# Tuning a minibinder against a bS18 acetyltransferase

Our target is the [ribosomal protein bS18]-alanine N-acetyltransferase from Oceanospirillales.

Target sequence: MPIRLMQEEDLAAVMINENAAYDFPWSSSIMASNQKRHYCVVFEAAADSENAGEVLGHAILSTVVDEASVLNIAVSPKAQRQRVGYQLMDDILQYAGSRNCIEVFLEVRESNRPAFTMYHQFGFNEVGVRNNYYPSHQGRENAILLACYL

Starting minibinder: MTEEQKRLHEERLQVLPIYQEFMEEVADRYLETGRIADAEDAEEMLNRYAEEYGLSDYMILLLAEYMSLFVEFLSSLENHDDLLEIFKGL

This is the structural model for those sequences.
């Protein structure tokens, strides 16, 4: 399976992917703290691919009581059309179910149309809006809060 | 959804903005004093929110766990710039 637990040794590669995937990435120390505290996975490129051994995606899920939150999910621009995001989401939702979570939350930029398509396919629906939550090049952008029952 | 499942869903949604208020209050206190909130501060704030918003036992449990995770997360950060990055993203 291309998805495996994130290890401390992966952090440098994870940060390469984080910086490539986002205009406003987490810092390396924030990533390191989250790796120690939450369920964290990486998508590693197949050994027979041109990106062999690279981290093509990562995801971080927290669980609290009977609910979970997707804290970060990032896909390398190099890995478009490989369904890396779908595989990551499937993995972290299976994990949430194994922890007896009954609901999963995430936030997404209002402008991120491809992400909405994927999240809707997994059963996420809008439950709220957080005004000016995300930084943007034109100031700040709203976040849409999505929830999914497991 | 059962009526119980629906009630728990609605309670979970009500906790989210209260947790947001908690994180913003922690940020404000840090910017004013330079002091990172600890478990005792979180307990004080939880008691105040529980009274103010009339929180159910389930909501108190959920909010307390979120608060604990946030306080522990802040304590794991080593520098002012990382703290500011977190607070800017609230």
């Amino acid at each position: 399976m291309p998805i495996r637990l994130m290890q401390e040794e992966d952090l440098a590669a994870v940060m390469i992917n984080e910086n490539a995937a986002y205009d406003f990435p987490w810092s390396s120390s924030i990533m390191a703290s989250n790796q120690k505290r939450h369920y964290c996975v990486v998508f590693e490129a197949a050994a027979d691919s041109e990106n062999a051994g690279e981290v093509l995606g990562h995801a971080i899920l927290s669980t609290v009581v009977d609910e979970a939150s997707v804290l970060n999910i990032a896909v390398s621009p190099k890995a478009q059309r490989q369904r890396v995001g779908y595989q990551l989401m499937d993995d972290i939702l299976q994990y949430a179910g194994s922890r007896n979570c009954i609901e999963v939350f995430l936030e997404v930029r209002e402008s991120n149309r491809p992400a909405f398509t994927m999240y809707h396919q997994f059963g996420f629906n809008e439950v709220g809006v957080r005004n000016n939550y995300y930084p943007s090049h034109q100031g700040r952008e709203n976040a849409i809060l999505l929830a999914c029952y497991l | 959804m059962t009526e119980e499942q629906k009630r728990l869903h609605e309670e979970r949604l009500q906790v989210l903005p209260i947790y947001q208020e908690f994180m913003e209050e922690v940020a404000d206190r840090y910017l004013e004093t330079g002091r990172i909130a600890d478990a005792e501060d979180a307990e004080e704030m939880l008691n105040r929110y529980a009274e103010e918003y009339g929180l159910s036992d389930y909501m108190i449990l959920l909010l307390a766990e979120y608060m604990s995770l946030f306080v522990e997360f802040l304590s794991s950060l080593e520098n002012h710039d990382d703290l500011l990055e977190i607070f800017k993203g609230l």

All the structures and binding effects here are model predictions, and experiments might tell a different story.

## The binder's helix 3 and its flanking helices

We begin with Tyr58Ser, in helix 3 of the binder. In the parent, meaning the best design so far, Tyr58 lies against Asp66 in a target loop and hydrogen-bonds to it. The mutation is predicted to diminish binding sharply, and the model cannot place the variant with confidence. Serine keeps a hydroxyl, but probably cannot reach as far or replace the surface of the ring.

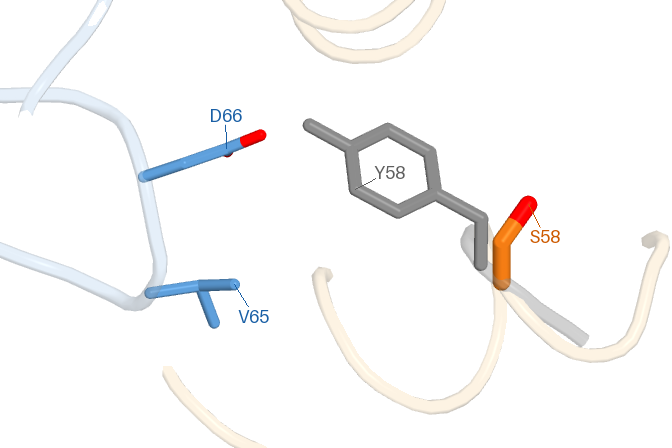
Tyr58Ser beside the target's Val65 and Asp66, with the old side chain in gray, the new one in orange and target residues in blue. In every panel, a dashed line is a polar contact in that particular model; only those that persist from model to model count as bonds in the text.

The second step pairs His9Phe in helix 1 with Glu85Ile in helix 4. His9 hydrogen-bonds to the target's Glu103 and Tyr149, while Glu85 bonds to the backbone of target Ser27 and rests on Ile30. This variant ranks far worse, with no reliable binding mode. Neither new side chain can hydrogen-bond, which is a plausible cause, though we cannot say which loss matters more.

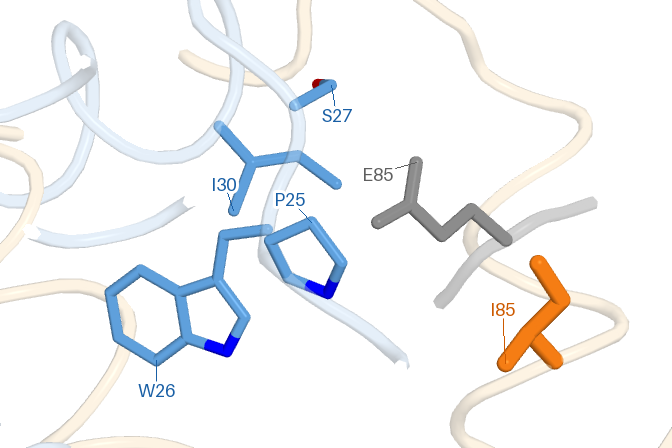
Glu85Ile near the target's Pro25, Trp26, Ser27 and Ile30.

Next come Leu61Ile and Phe73Ala, both in helix 3. Leu61 sits against the target's Val65, and Phe73 against Ser33 and Arg37 on a target helix. Together they are predicted to improve binding, so this design becomes the parent. Both new residues only graze those partners, while the binder's Glu85 gains a further hydrogen bond and closer contact with Ser27. Perhaps removing bulk lets the binder settle differently, but this step alone cannot divide the credit.

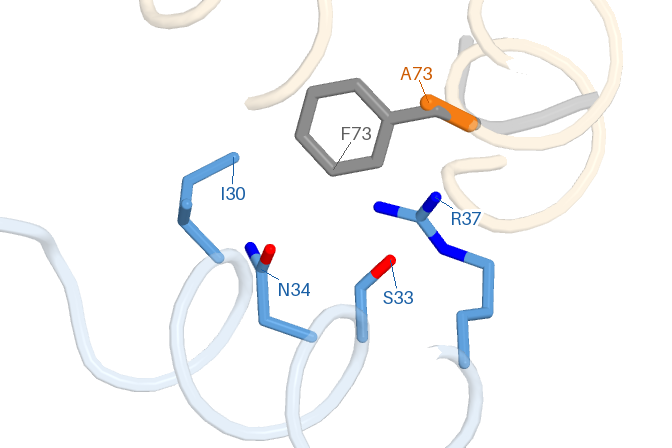
Phe73Ala facing the target's Ile30, Ser33, Asn34 and Arg37.

## The acidic patch and the region around target Arg37

Now take Arg12Gln in helix 1, along with Leu90Phe at the binder's tail. Arg12 forms salt bridges with the target's Asp66, Glu67 and Glu103, an acidic patch, and also touches Ile102. Leu90 just brushes target Tyr133. By the model, the pair is much less likely to bind, and its position on the target is uncertain. Losing the positive charge is the natural suspect, although the tail mutation may contribute.

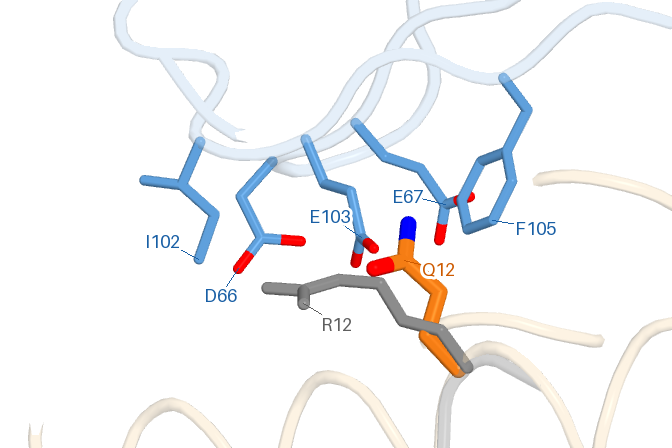
Arg12Gln among the target's Asp66, Glu67, Ile102, Glu103 and Phe105.

The following step is Ala73Phe, which restores the original residue while keeping Ile61. The parent's alanine makes only faint contact with the target's Ser33 and Arg37. The variant ranks worse, even though the ring again lies against both. So with Ile61 present, alanine is the preferred residue, and more contact does not guarantee a better design. A bulky hydrophobic group may simply suit this polar surface poorly.

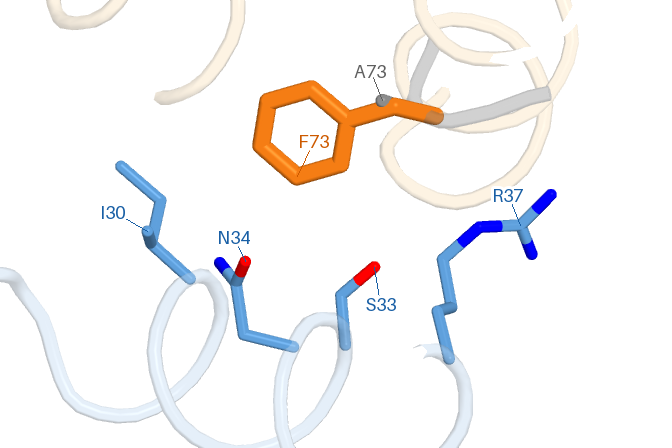
Ala73Phe opposite the target's Ile30, Ser33, Asn34 and Arg37.

One turn back along helix 3, we have Leu69Phe. The leucine nestles against the target's His38. Here the model predicts a large loss of binding and finds no dependable arrangement for the complex. Both residues are hydrophobic, so shape is the likelier issue: a broad, rigid ring may not fit where leucine does.

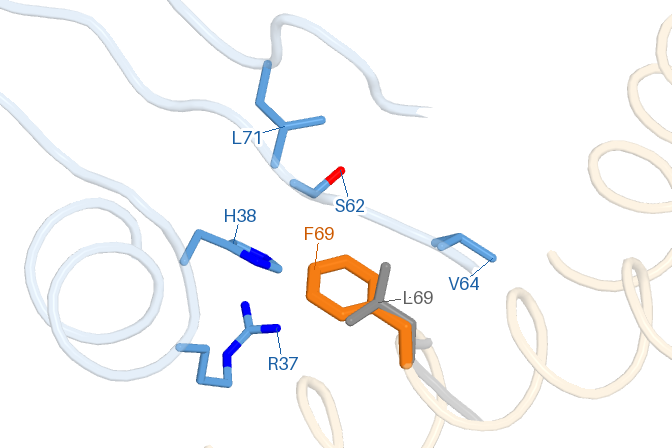
Leu69Phe with the target's Arg37, His38, Ser62, Val64 and Leu71.

Then we combine Arg12His with Ser76Asn. Arg12 is paired with the acidic patch, and Ser76, in helix 3, hydrogen-bonds to the target's Ser33. The combination ranks far below the parent and is not placed convincingly. Histidine is shorter than arginine and mostly neutral at physiological pH, so it probably cannot maintain the salt bridges. Any effect of the asparagine is hidden in the joint result.

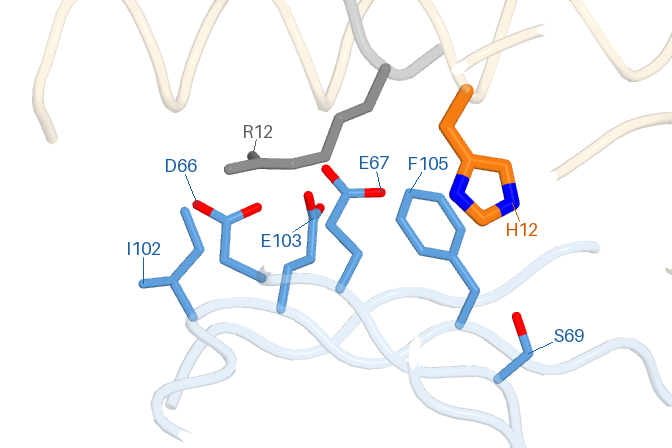
Arg12His beside the target's Asp66, Glu67, Glu103 and Phe105.

Another pairing is Arg12Tyr with Glu72Leu. In this parent, Glu72 of helix 3 hardly reaches the target's Arg37, whereas Arg12 is engaged with Asp66, Glu67 and Glu103. These mutations are predicted to impair binding severely, leaving the binding mode unresolved. Tyrosine offers size and a hydroxyl but no positive charge, which may be the trouble. Again, a second mutation clouds the reading.

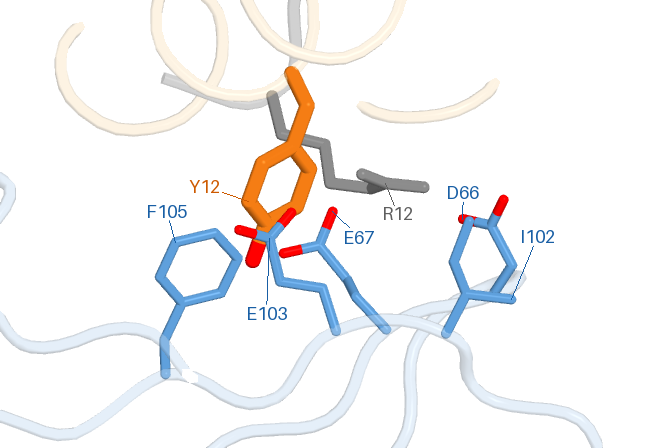
Arg12Tyr near the target's Asp66, Glu67, Ile102, Glu103 and Phe105.

Now consider Arg12Ala by itself, trimming the side chain that spans the acidic patch down to a methyl group. It ranks far worse, and the model has no firm placement for it. This time the position is isolated: losing Arg12 is enough. Glutamine, histidine, tyrosine and alanine differ widely, but none carries a dependable positive charge, so we infer that charge, delivered with enough reach, is what this site needs.

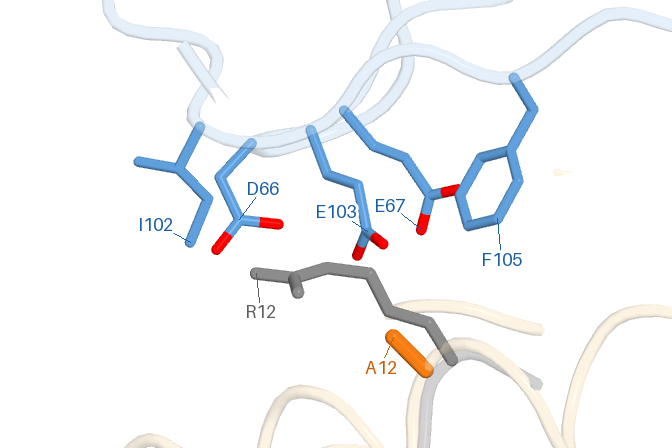
Arg12Ala facing the target's Asp66, Glu67, Ile102, Glu103 and Phe105.

## The target's strands and the helix at Ser29

Back in helix 3, the next mutation is Leu62Ile. The leucine lies across the target's Val65 and Glu67. The model makes this variant much less likely to bind. Isoleucine keeps the Val65 contact but loses Glu67. Elsewhere, binder Glu65 meets target Val64, the backbone of binder Leu69 bonds to Arg37, and binder Asp82 bonds to Ser27, yet these gains do not compensate. Isoleucine branches closer to the backbone, which may disturb a snug fit even though the two residues are isomers.

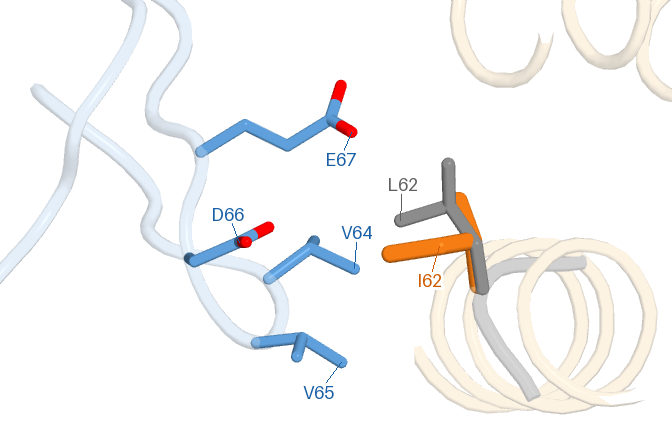
Leu62Ile against the target's Val64, Val65, Asp66 and Glu67.

We turn to helix 1 for Leu16Tyr, where the leucine contacts Phe105 on a target strand. This change is predicted to diminish binding. The tyrosine touches target Leu145 instead, and binder His9 comes to rest on Glu103. A larger, more polar side chain may be awkward here, but the contacts offer no clear explanation.

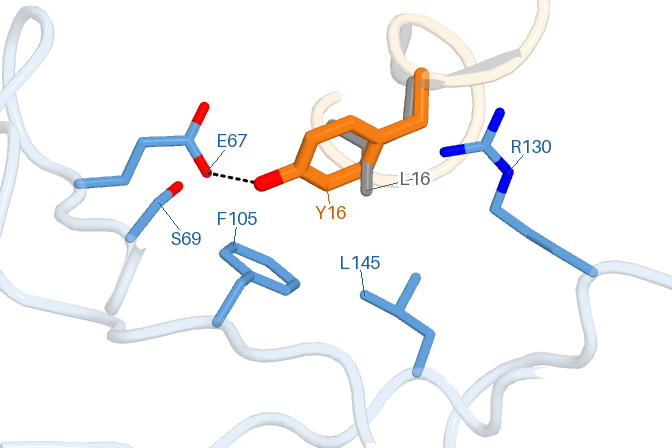
Leu16Tyr near the target's Phe105, Arg130 and Leu145.

Our next step is Tyr66Val in helix 3. The binder's Tyr66 leans on the target's Val64 and Glu67 and hydrogen-bonds to the latter. The variant falls to a far worse rank, without a trustworthy bound structure. Valine is short and nonpolar, so it probably leaves Glu67 without this polar partner, and it is also a poor helix former.

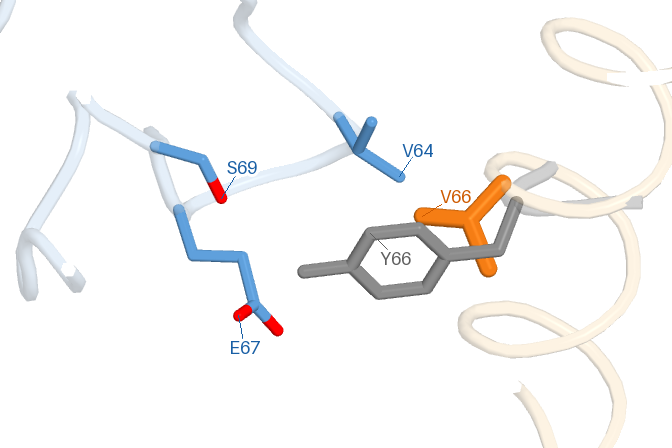
Tyr66Val beside the target's Val64, Glu67 and Ser69.

In helix 4 we try Asp82Trp. The aspartate accepts a hydrogen bond from Ser29 on a target helix. A steep drop in binding is predicted, and the model cannot settle on where the binder sits. Tryptophan cannot accept that bond as a carboxylate does, and its bulk may crowd this polar spot.

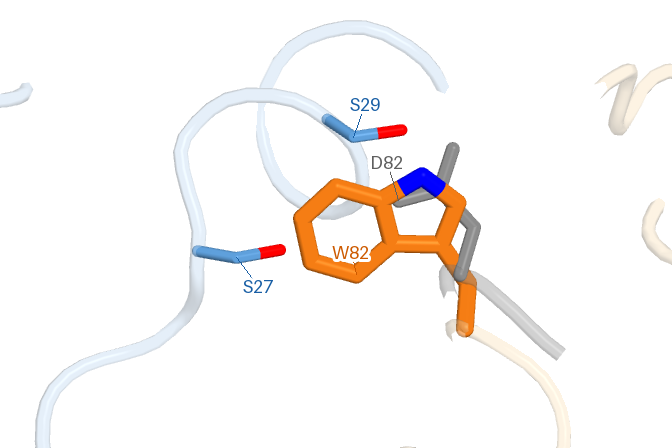
Asp82Trp next to the target's Ser27 and Ser29.

## The surfaces around target Arg130, Val65 and Ser27

Further along helix 1 is Gln20Arg. The glutamine hydrogen-bonds to the target's Arg130. The mutation is predicted to boost binding, and we carry it forward in the new parent. Arg20 forms a salt bridge with target Glu107 while lying against Arg130. That puts like charges close together, but the attraction to Glu107 apparently outweighs the repulsion. It pays to look beyond a residue's current partner to what a longer side chain could reach.

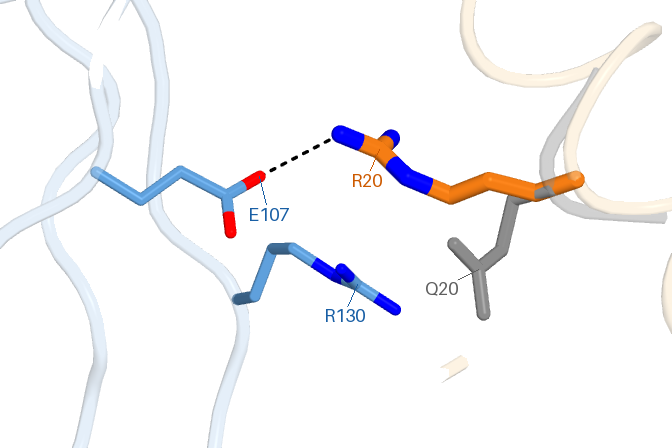
Gln20Arg with the target's Glu107 and Arg130.

Then comes Ile61Glu, at a helix 3 position that only skims the target's Val65. The ranking is essentially unchanged, so the parent keeps Ile61. Glutamate makes fuller contact with Val65, while binder Leu16 loses touch with Phe105. Since the position accepts both a hydrophobic and a charged residue, it probably sits at the tolerant rim of the interface.

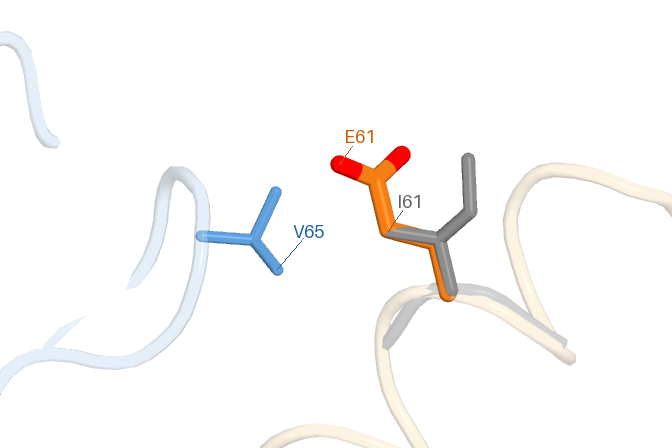
Ile61Glu beside the target's Val65.

We return to binder position 66 with Tyr66Lys. The tyrosine still covers the target's Val64 and Glu67, with a hydrogen bond to the glutamate. By the model, this variant is more likely to bind, and it takes over as the parent. Lys66 forms a salt bridge with Glu67, and the backbone of binder Leu69 gains a hydrogen bond to Arg37.

Some contacts go: the hydrogen bond from binder His9 to Tyr149, the packing of Arg12 against Glu67, and that of Leu16 against Phe105. Comparing tyrosine, valine and lysine, we infer that position 66 needs a long side chain with a polar partner for Glu67, ideally a positive one, and that the ring is dispensable.

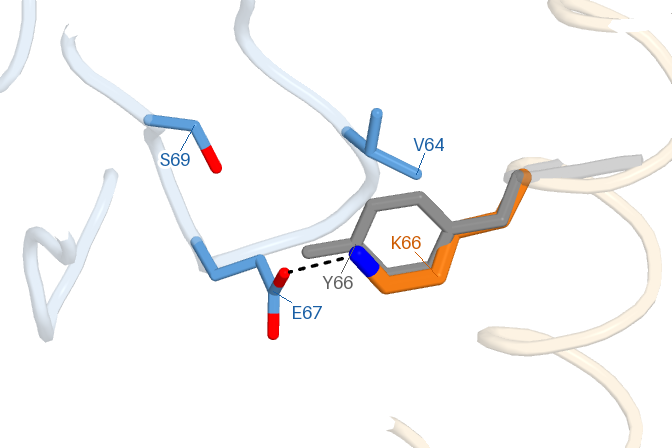
Tyr66Lys facing the target's Val64, Glu67 and Ser69.

Now we pair Arg20Trp with Glu85Lys. Arg20 bridges to the target's Glu107 and lies against Arg130, while Glu85 hydrogen-bonds to both the backbone and side chain of target Ser27 and touches Ile30. The pair is predicted to impair binding, so the parent stands. Trp20 contacts Arg130 and Leu145 without the salt bridge, and Lys85 retains only Ile30.

In helix 1, His9 regains its bond to Tyr149 and Leu16 meets Phe105 and Leu145. At the binder's tail, however, the backbones of Gly89 and Leu90 lose hydrogen bonds to target Tyr133 and Arg130, respectively. The lost polar interactions likely outweigh the gains, though we cannot blame either mutation alone.

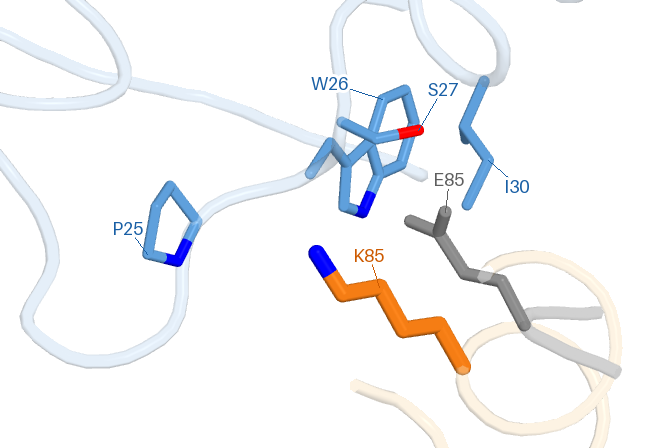
Glu85Lys near the target's Pro25, Trp26, Ser27 and Ile30.

## The whole interface

The best design overall carries Gln20Arg, Leu61Ile, Tyr66Lys and Phe73Ala. It ranks far better than the start, and its interface is predicted with confidence.

Final minibinder: MTEEQKRLHEERLQVLPIYREFMEEVADRYLETGRIADAEDAEEMLNRYAEEYGLSDYMIILLAEKMSLFVEALSSLENHDDLLEIFKGL

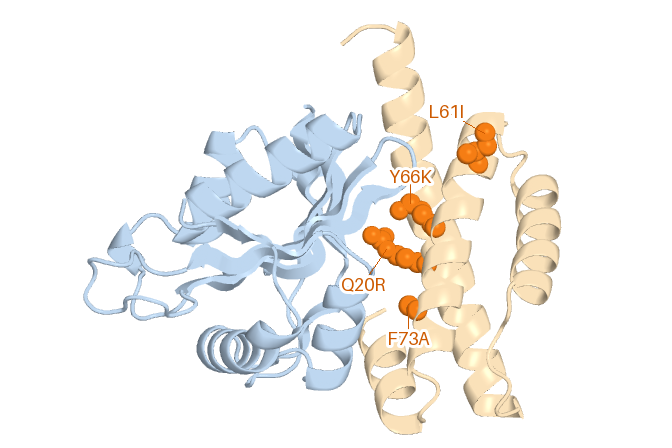
The final complex, with the target in pale blue, the binder in pale orange and side chains that differ from the start as orange spheres.

So what does this target want? Above all, the predictions favor long, positive side chains aimed at its acidic residues: binder Arg12 at Asp66 and Glu103, Lys66 at Glu67, and Arg20 at Glu107. Around these, they favor keeping the binder's Tyr58 against target Asp66, and leucines at 62 and 69 along the stretch from target Val64 to Glu67.

They also lean toward retaining binder His9 for Glu103 and Glu85 for Ser27, though those were only changed alongside other mutations. Binder Leu13, against Phe105 and Val127, and Leu77 and Ile86, against Ile30, supply hydrophobic contacts that were never tested. Position 61 appears tolerant, and position 73 does better with alanine than phenylalanine.

The model advises against removing the charge at binder position 12, shortening the side chain at 58 or 66, or trading leucine for isoleucine at 62. It also disfavors the bulky aromatics tried at 16, 69 and 82. On this surface, the predictions reward matched charge and a close fit more than added bulk.